# Mutating a nanobody against a Brucesealvirus tail fiber protein

The target is the tail fiber protein of Brucesealvirus, possibly a single domain of it: MIDLGKVKGEDAVVNSNHNGLLGMVTLNDKTCLQWGYFTITKGNTWERVNINVPYKDDNYNIQVTEYYVDGYKPVYIGNIDKAGFSVSTDGDIDAPGGKQNIYWFCIGVVE

The starting nanobody, numbered sequentially like the target: QVQLQESGGGLVQAGGSLRLSCAASGSISSKNYVGWYRQAPGKQREFVAISTPFVIAYAGSVKGRFTISRDNAKNTVYLQMNSLEPEDTAVYYCNVQKEFRNYWGQGTQVTVSA

A model of the two together, with the target as the first chain:
């Protein structure tokens, strides 16, 4: 029996690493799911979020959600490239109790 | 709080080489993200090279010519830049992501003349 539509010796998951708030899973079709956490320290400016594994280009999906600490503020994404993106929020982040933490998740294709 | 200071920039002829260094005021380990970015006048800052806890990766335009490395004992990150082209002219920034926060150096100018 030959199954040419399914390559035996290639698992669906070809790489996986998780470490609490960070991780990634790469599938055999090169789809990569990855996630992380980030602390925004200053409003009204862009801060870089480095992702765990670069995608092949800047065409990947990014989802971010605020972890509530103090006050509700929007989170913006921008300046996307294959190795990450930037985040911003409105107004000043109050210190020391004013920080805005986010969970981020990405899905895209790796080289 | 991490302070970063780049050095090693300068003027070089096309085809030449430079090695950038980035000294960090705090410890750097394999759990941290380190990287190099660059910004030419009037353009957005762009990714050059990164070393994450998972991978080392390069922008397509520098792959094979640039090498990121680090010496964690000296809290220093390096970028070896070979076969430089005029298009590599930019301010180069060291970048560290540690404890879910991102830090930038002040930048060092690299100018590649034709």
């Amino acid at each position: 029996m030959i199954d040419l539509g399914k390559v035996k010796g290639e698992d669906a998951v070809v790489n996986s690493n998780h470490n609490g708030l960070l991780g990634m899973v790469t599938l055999n079709d090169k789809t990569c799911l990855q996630w992380g956490y980030f602390t925004i320290t200053k409003g009204n400016t862009w801060e870089r979020v480095n992702i765990n594994v670069p995608y092949k280009d800047d065409n990947y999906n990014i989802q971010v959600t605020e972890y509530y600490v103090d006050g509700y503020k929007p989170v913006y994404i921008g300046n996307i490239d294959k190795a990450g993106f930037s985040v911003s929020t409105d107004g000043d982040i109050d210190a020391p109790g004013g920080k805005q933490n986010i969970y981020w998740f990405c899905i895209g294709v790796v080289e | 709080q991490v302070q970063l200071q780049e050095s090693g920039g300068g003027l070089v002829q096309a085809g030449g080489s430079l090695r950038l260094s980035c000294a960090a005021s705090g410890s750097i380990s394999s759990k941290n993200y380190v990287g190099w970015y660059r910004q030419a006048p009037g353009k957005q800052r762009e990714f050059v090279a990164i070393s994450t806890p998972f991978v080392i990766a390069y922008a397509g335009s520098v792959k094979g010519r640039f090498t990121i490395s680090r010496d964690n004992a000296k809290n220093t990150v390096y970028l070896q830049m070979n076969s430089l082209e005029p298009e590599d002219t930019a301010v180069y920034y060291c970048n560290v992501q540690k404890e879910f926060r991102n830090y930038w150096g002040q930048g060092t100018q690299v100018t590649v003349s034709a």

Every structure here, and every verdict on whether a mutation helps or harms binding, comes from computation rather than measurement.

1. What happens when the binder receives Lys31Asp and Ala57Phe? Lys31, in CDR1, has no steady hold on the target, while Ala57, in CDR2, rests against the target's Pro54. The result is a predicted gain, and this variant becomes the working design. Asp31 also makes no steady contact, but Phe57 reaches both Pro54 and Ala83, and the binder's Phe47 now meets the target's Asp81. A ring plausibly covers this nonpolar patch better than a methyl group, though either mutation could contribute.

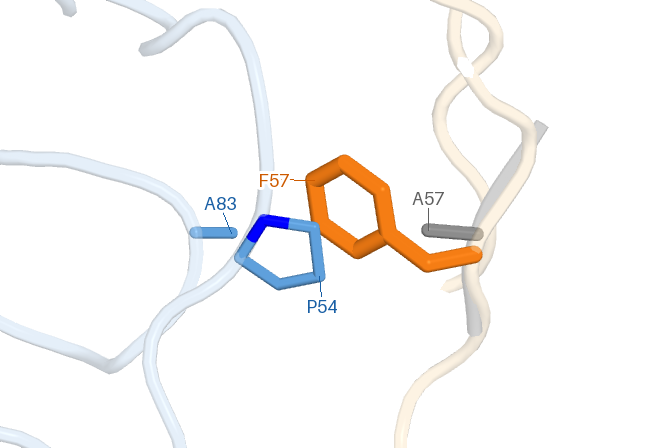
Ala57Phe beside the target's Pro54 and Ala83, with the old side chain in gray, the new one in orange and target residues in blue. Only one of the repeated predictions is pictured each time, with dashes for its possible hydrogen bonds; only those that persist from model to model count as bonds in the text.

2. How do Asp31His and Val55Trp fare? Asp31 has no regular partner, and Val55 in CDR2 leans on the target's Val53. A large loss is predicted, with no reliable placement of the binder. Tryptophan may be too bulky for a close meeting of two valines, but the histidine cannot be excused.

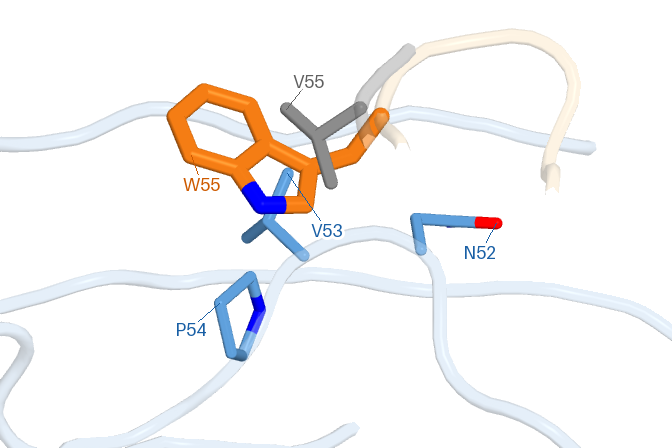
Val55Trp with the target's Asn52, Val53 and Pro54.

3. What about Phe57Ala with Phe100Tyr? Phe57 covers the target's Pro54 and Ala83. Phe100, in CDR3, nestles among the target's Leu21, Leu22, Tyr37 and Phe38, and its backbone hydrogen-bonds to that of Thr39. This is a predicted loss. Tyr100 preserves those contacts, whereas Ala57 no longer reaches Ala83. The missing ring at 57 is the likelier cause, although it is not tested alone.

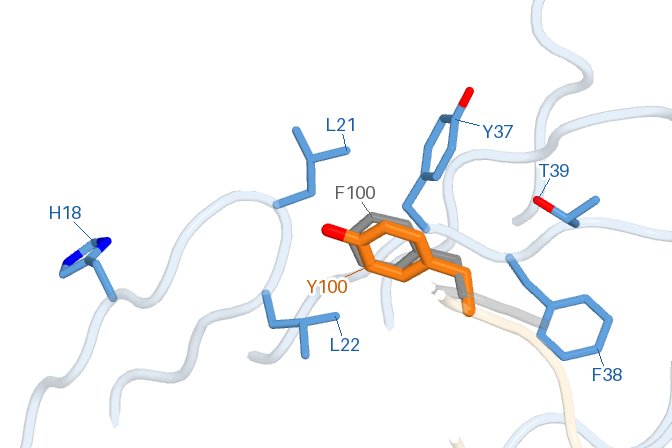
Phe100Tyr amid the target's Leu21, Leu22, Tyr37, Phe38 and Thr39.

4. Suppose the mutations are Tyr33Asn and Phe57Asp? Tyr33, in CDR1, touches the target's Leu22 and Asn50 and hydrogen-bonds to Asn52, while Phe57 lies over Pro54 and Ala83. The predicted loss is large, and no convincing complex forms. Both rings give way to short polar groups, which probably cover less surface, and Asp57 would bring a charge to a nonpolar patch.

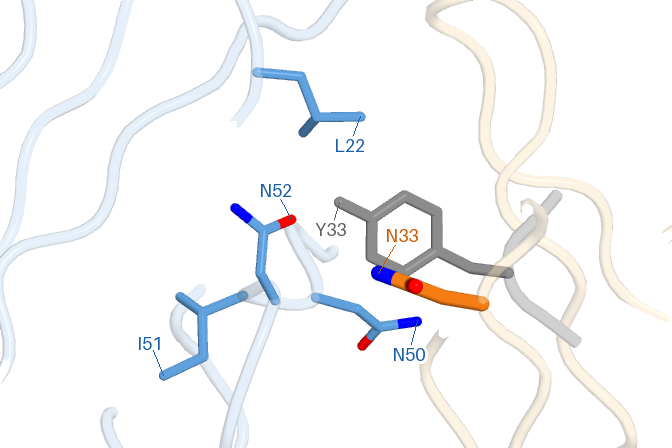
Tyr33Asn near the target's Leu22, Asn50, Ile51 and Asn52.

5. What follows from Arg101Thr and Asn102Asp in CDR3? Arg101 lies along the target's Thr39 and Thr41. Asn102 touches the target's Phe38 and hydrogen-bonds to the backbone of Arg48. Predicted binding falls sharply, leaving the binder's position uncertain. The pair turns a positively charged stretch negative, and an acid may sit poorly beside Phe38, but neither explanation is isolated.

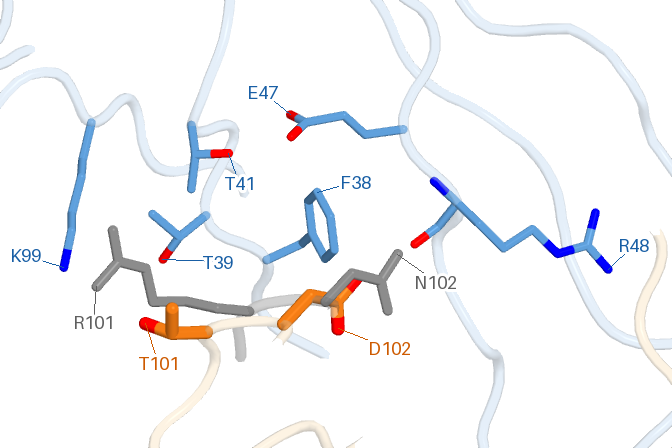
Arg101Thr and Asn102Asp, with target residues including Phe38, Thr39, Thr41 and Arg48.

6. And Phe100Asp together with Asn102Gln? Phe100 sits among the target's Leu21, Leu22, Tyr37 and Phe38, and Asn102 bridges Phe38 and the Arg48 backbone. This brings a large predicted loss and no dependable structure. A carboxylate pays heavily to shed water among leucines and aromatic rings, which may explain it. The longer amide at 102 could add to the cost.

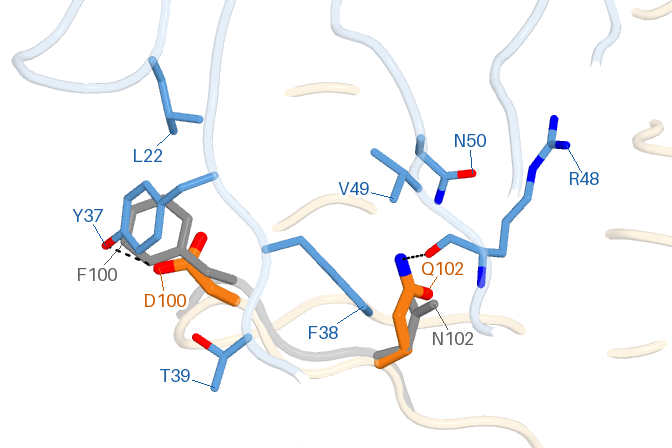
Phe100Asp and Asn102Gln, with target residues including Leu22, Tyr37, Phe38 and Arg48.

7. Where do Phe54His, Tyr58Asn and Asn102Thr lead? In CDR2, Phe54 contacts the target's Leu22 and Asn52, and Tyr58 only grazes Lys82. Asn102 still meets Phe38 and Arg48. They lead to a large predicted loss, without a trustworthy binding arrangement. Histidine may be too polar a neighbour for Leu22, but three simultaneous mutations leave the cause open.

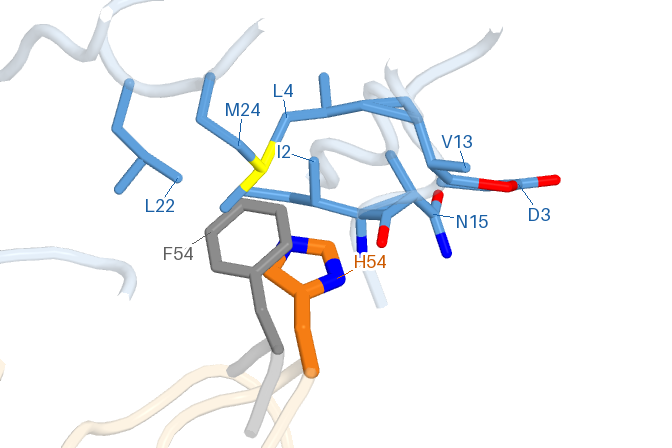
Phe54His overlaid on the earlier design's pose, with target residues including Asn15, Leu22 and Met24.

8. What do Phe54Asp and Phe100Tyr do? Both phenylalanines touch the target's Leu22, with Phe54 also against Asn52 and Phe100 against Leu21, Tyr37 and Phe38. Again the predicted loss is large, and the binder finds no settled position. Since Tyr100 keeps its contacts in variant 3, suspicion falls on Asp54. Together with variant 7, this suggests that position 54 prefers a nonpolar ring.

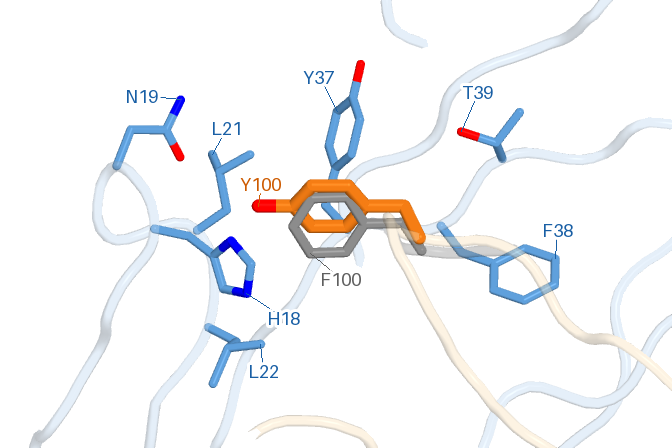
Phe100Tyr overlaid on the earlier design's pose, near the target's Leu21, Leu22, Tyr37 and Phe38.

9. How does the binder respond to Tyr33Phe and Arg101Val? Tyr33 touches the target's Leu22 and Asn50 and hydrogen-bonds to Asn52, while Arg101 runs past Thr39 and Thr41. It shows a predicted gain, and both mutations enter the working design. Phe33 gives up the hydrogen bond but keeps Leu22 and Asn50, and Val101 keeps both threonines. The binder's Phe54 picks up the target's Asn19, while its Gln97 loses a hydrogen bond to the Asn50 backbone. Apparently neither the hydroxyl nor the positive charge is essential, though the contacts do not clearly explain the improvement.

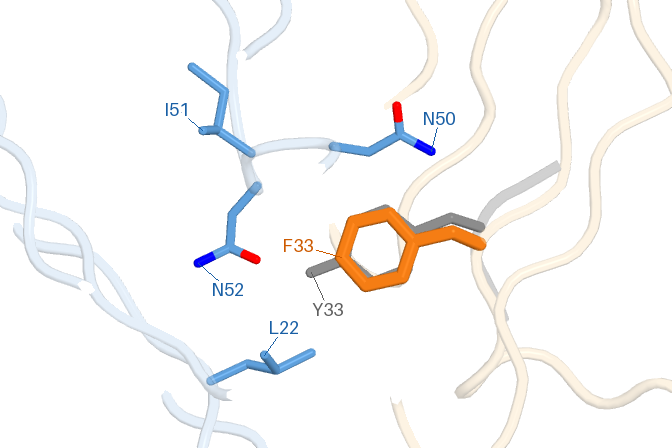
Tyr33Phe beside the target's Leu22, Asn50, Ile51 and Asn52.

10. What is the effect of Phe57Glu with Phe100Tyr? Phe57 spans the target's Pro54 and Ala83, and Phe100 occupies its site by Leu21, Leu22, Tyr37 and Phe38. A large predicted loss follows. The complex can still be modelled, and Tyr100 retains the old contacts, but Glu57 touches only Pro54, and the binder's Phe47 loses the target's Asp81. The drop is greater than with alanine in variant 3, hinting that negative charge at 57 costs more than a missing ring alone.

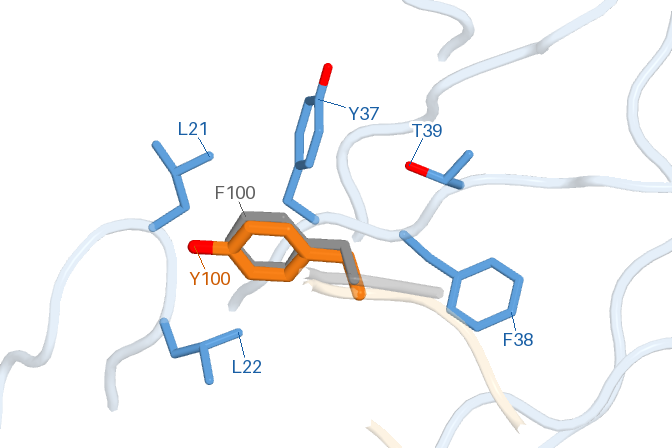
Phe100Tyr with the target's Leu21, Leu22, Tyr37, Phe38 and Thr39.

11. What comes of Phe33His, Ile50Arg and Phe100Ser? Phe33 touches the target's Leu22 and Asn50, Ile50 in CDR2 just brushes Asn50 and Ala83, and Phe100 fills the site by Leu21 and Tyr37. The variant suffers a large predicted loss and cannot be placed with confidence. Serine would leave the site largely empty, histidine adds polarity beside Leu22, and arginine may crowd the interface. Any of these might be responsible.

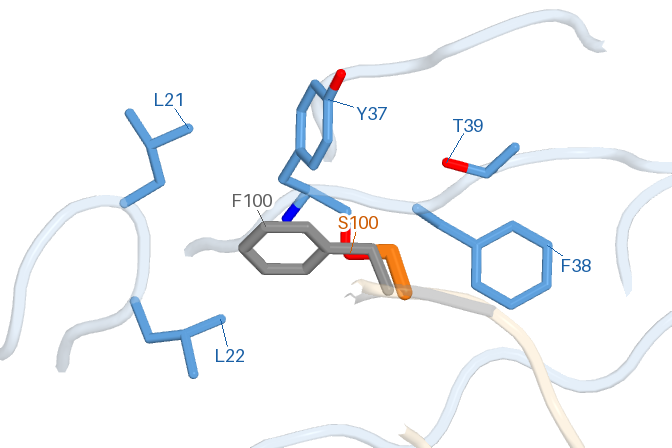
Phe100Ser among the target's Leu21, Leu22, Tyr37, Phe38 and Thr39.

12. How does Phe100Tyr do alongside Asn102Pro? Both old residues touch the target's Phe38. Phe100 also meets Leu21, Leu22 and Tyr37, and Asn102 hydrogen-bonds to the Arg48 backbone. This pair yields a predicted gain and is carried forward. Tyr100 adds a hydrogen bond to the Leu21 backbone and keeps the backbone pairing with Thr39, though it leaves Phe38. Pro102 gives up the Arg48 bond and lies against Phe38 and Thr41. Proline may stiffen the loop so that the hydroxyl finds a partner, which it lacks in variants 3 and 10.

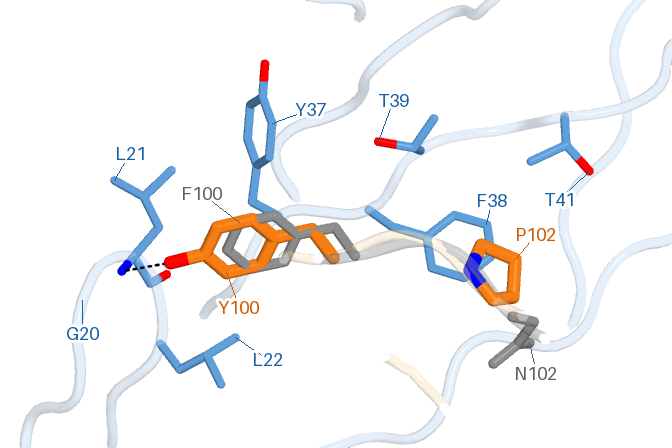
Phe100Tyr and Asn102Pro, with target residues including Leu21, Tyr37, Phe38 and Thr41.

13. What happens with Phe33Ile and Phe57Leu? Phe33 now contacts the target's Leu22, Asn50 and Asn52, and Phe57 remains on Pro54 and Ala83. The prediction is a large loss, with no credible docking. Both replacements are hydrophobic, so greasiness alone seems insufficient. At least one site probably depends on the flat shape of a ring.

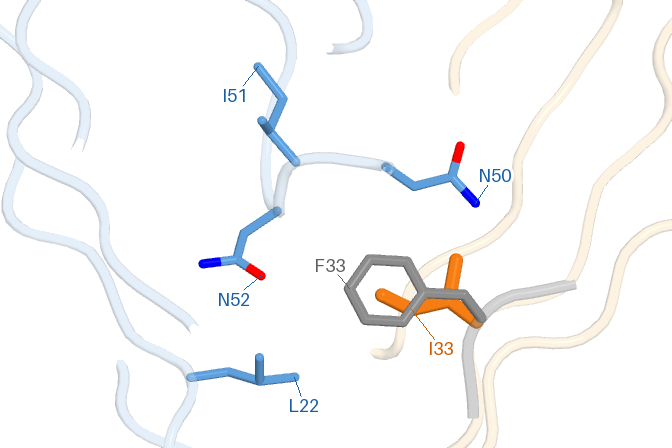
Phe33Ile overlaid on the earlier design's pose, near the target's Leu22, Asn50 and Asn52.

14. What about Tyr58Ser and Tyr100Arg? Tyr58 skims the target's Lys82, whereas Tyr100 lies against Leu21, Leu22 and Tyr37 and hydrogen-bonds to the backbone at Leu21 and Thr39. Here predicted binding drops steeply, and the complex is ill defined. Arginine likely suits this largely nonpolar site poorly, although Tyr58 could matter by supporting the binder's own structure.

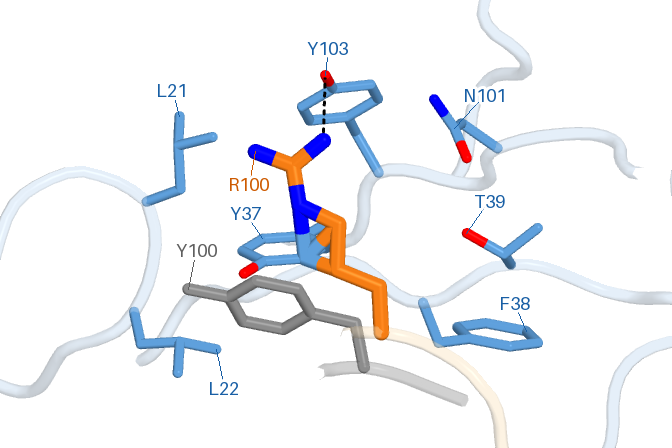
Tyr100Arg, with target residues including Leu21, Leu22, Tyr37 and Thr39.

15. What do Ile50Gly, Phe57His and Glu99Asp bring? Ile50 makes only glancing contact with the target's Asn50 and Ala83, Phe57 covers Pro54 and Ala83, and Glu99 in CDR3 has no lasting partner. They bring a predicted gain, and all three join the working design. His57 keeps both of phenylalanine's contacts, while Gly50 and Asp99 make no steady ones. Elsewhere, the binder's Asp31 and Pro53 reach the target's Asn19, and Pro53 also meets Leu22 as Phe33 loses Leu22 and Asn52. Removing the isoleucine side chain may let the loops settle differently, but no mutation can be credited separately.

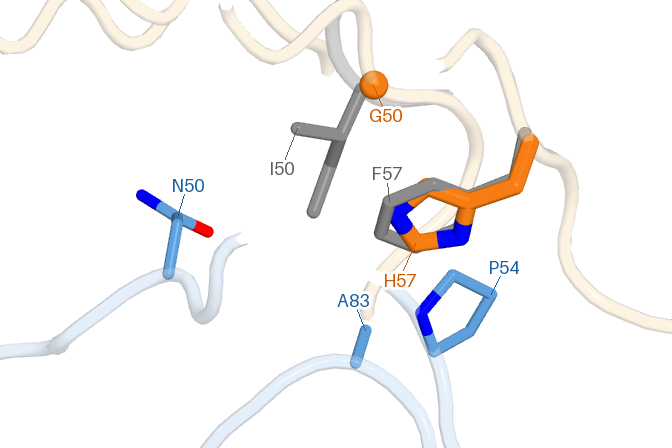
Ile50Gly and Phe57His with the target's Asn50, Pro54 and Ala83.

16. How do Thr52Val and Tyr100Leu turn out? Thr52, in CDR2, touches the target's Asn52 and hydrogen-bonds to its backbone. Tyr100 sits by Leu21, Leu22 and Tyr37, with its hydrogen bond to the Leu21 backbone. The outcome is a large predicted loss, and no reliable complex emerges. Valine resembles threonine in shape but lacks its hydroxyl, and leucine lacks both tyrosine's hydroxyl and its ring. Either deficit might be enough.

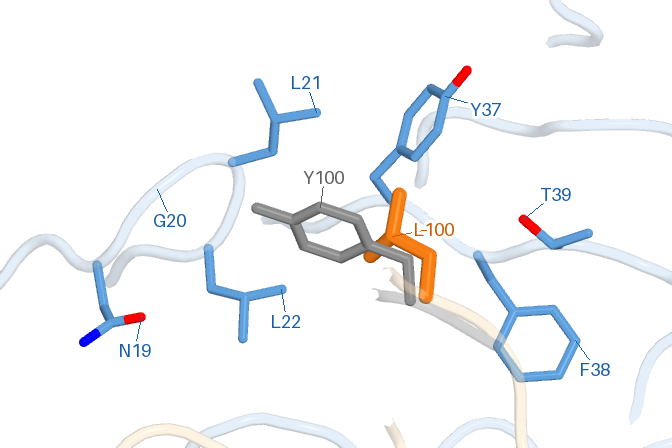
Tyr100Leu overlaid on the earlier design's pose, near the target's Leu21, Leu22, Tyr37 and Thr39.

17. And what of Asp31Glu with Pro102His? Asp31 now touches and hydrogen-bonds to the target's Asn19, and Pro102 rests on Phe38. A large loss is predicted, with the binder's placement in doubt. Glutamate's extra carbon may misalign the hydrogen bond, and histidine may loosen or crowd CDR3.

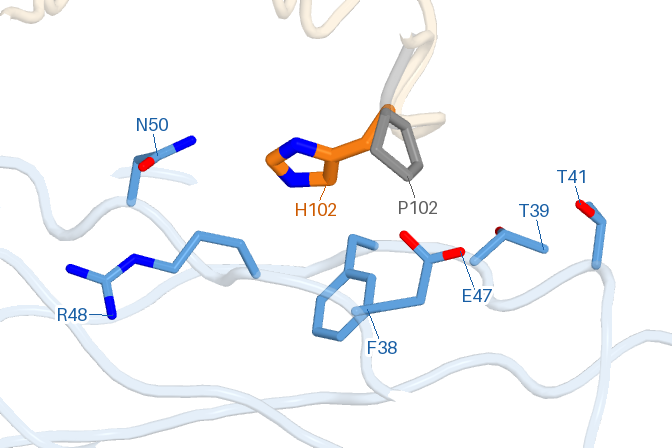
Pro102His, with target residues including Phe38, Thr39, Thr41 and Arg48.

The best design is variant 15, a large predicted gain over the start with a confidently modelled interface. It carries Lys31Asp, Tyr33Phe, Ile50Gly, Ala57His, Glu99Asp, Phe100Tyr, Arg101Val and Asn102Pro.

Its sequence is: QVQLQESGGGLVQAGGSLRLSCAASGSISSDNFVGWYRQAPGKQREFVAGSTPFVIHYAGSVKGRFTISRDNAKNTVYLQMNSLEPEDTAVYYCNVQKDYVPYWGQGTQVTVSA

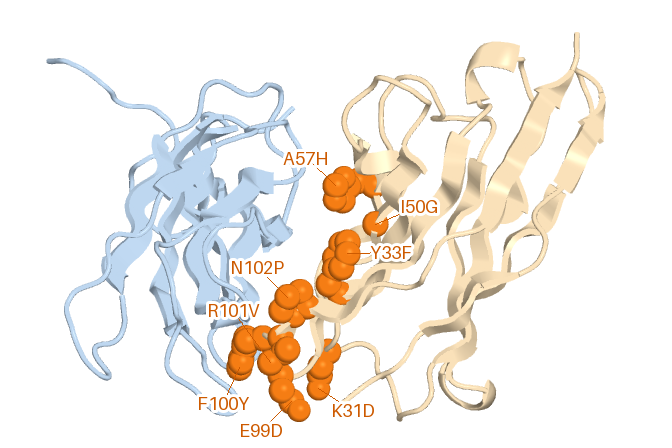
The whole final complex, with the target in pale blue, the binder in pale orange and the side chains that differ from the start as orange spheres.

What, then, does this target want? The predictions favor rings at four binder positions. Position 100 takes phenylalanine or tyrosine against the target's Leu21, Leu22 and Tyr37, with its backbone paired to Thr39. Tyrosine accompanies a gain when proline sits at 102, against Phe38. Phe54 covers the target's Asn17 to Asn19, Leu22 and Asn52, and Phe33 meets Asn50. Position 57 takes phenylalanine or histidine over Pro54 and Ala83.

Around these rings, the favored design uses compact side chains. The binder's Asp31 hydrogen-bonds to the target's Asn19 and its Thr52 to the Asn52 backbone, while Val55 meets Val53, Val101 meets Thr39, and position 50 needs no side chain. The binder's Tyr37, Asn95 and Gln97, never mutated, all hydrogen-bond to the target's Asn50, and Tyr37 also bonds to Arg48.

The predictions disfavor acids at binder positions 54, 57 and 100, small or aliphatic replacements for the rings, arginine at 100 and tryptophan at 55. Because every variant combines mutations, these preferences are inferred from patterns, not established residue by residue.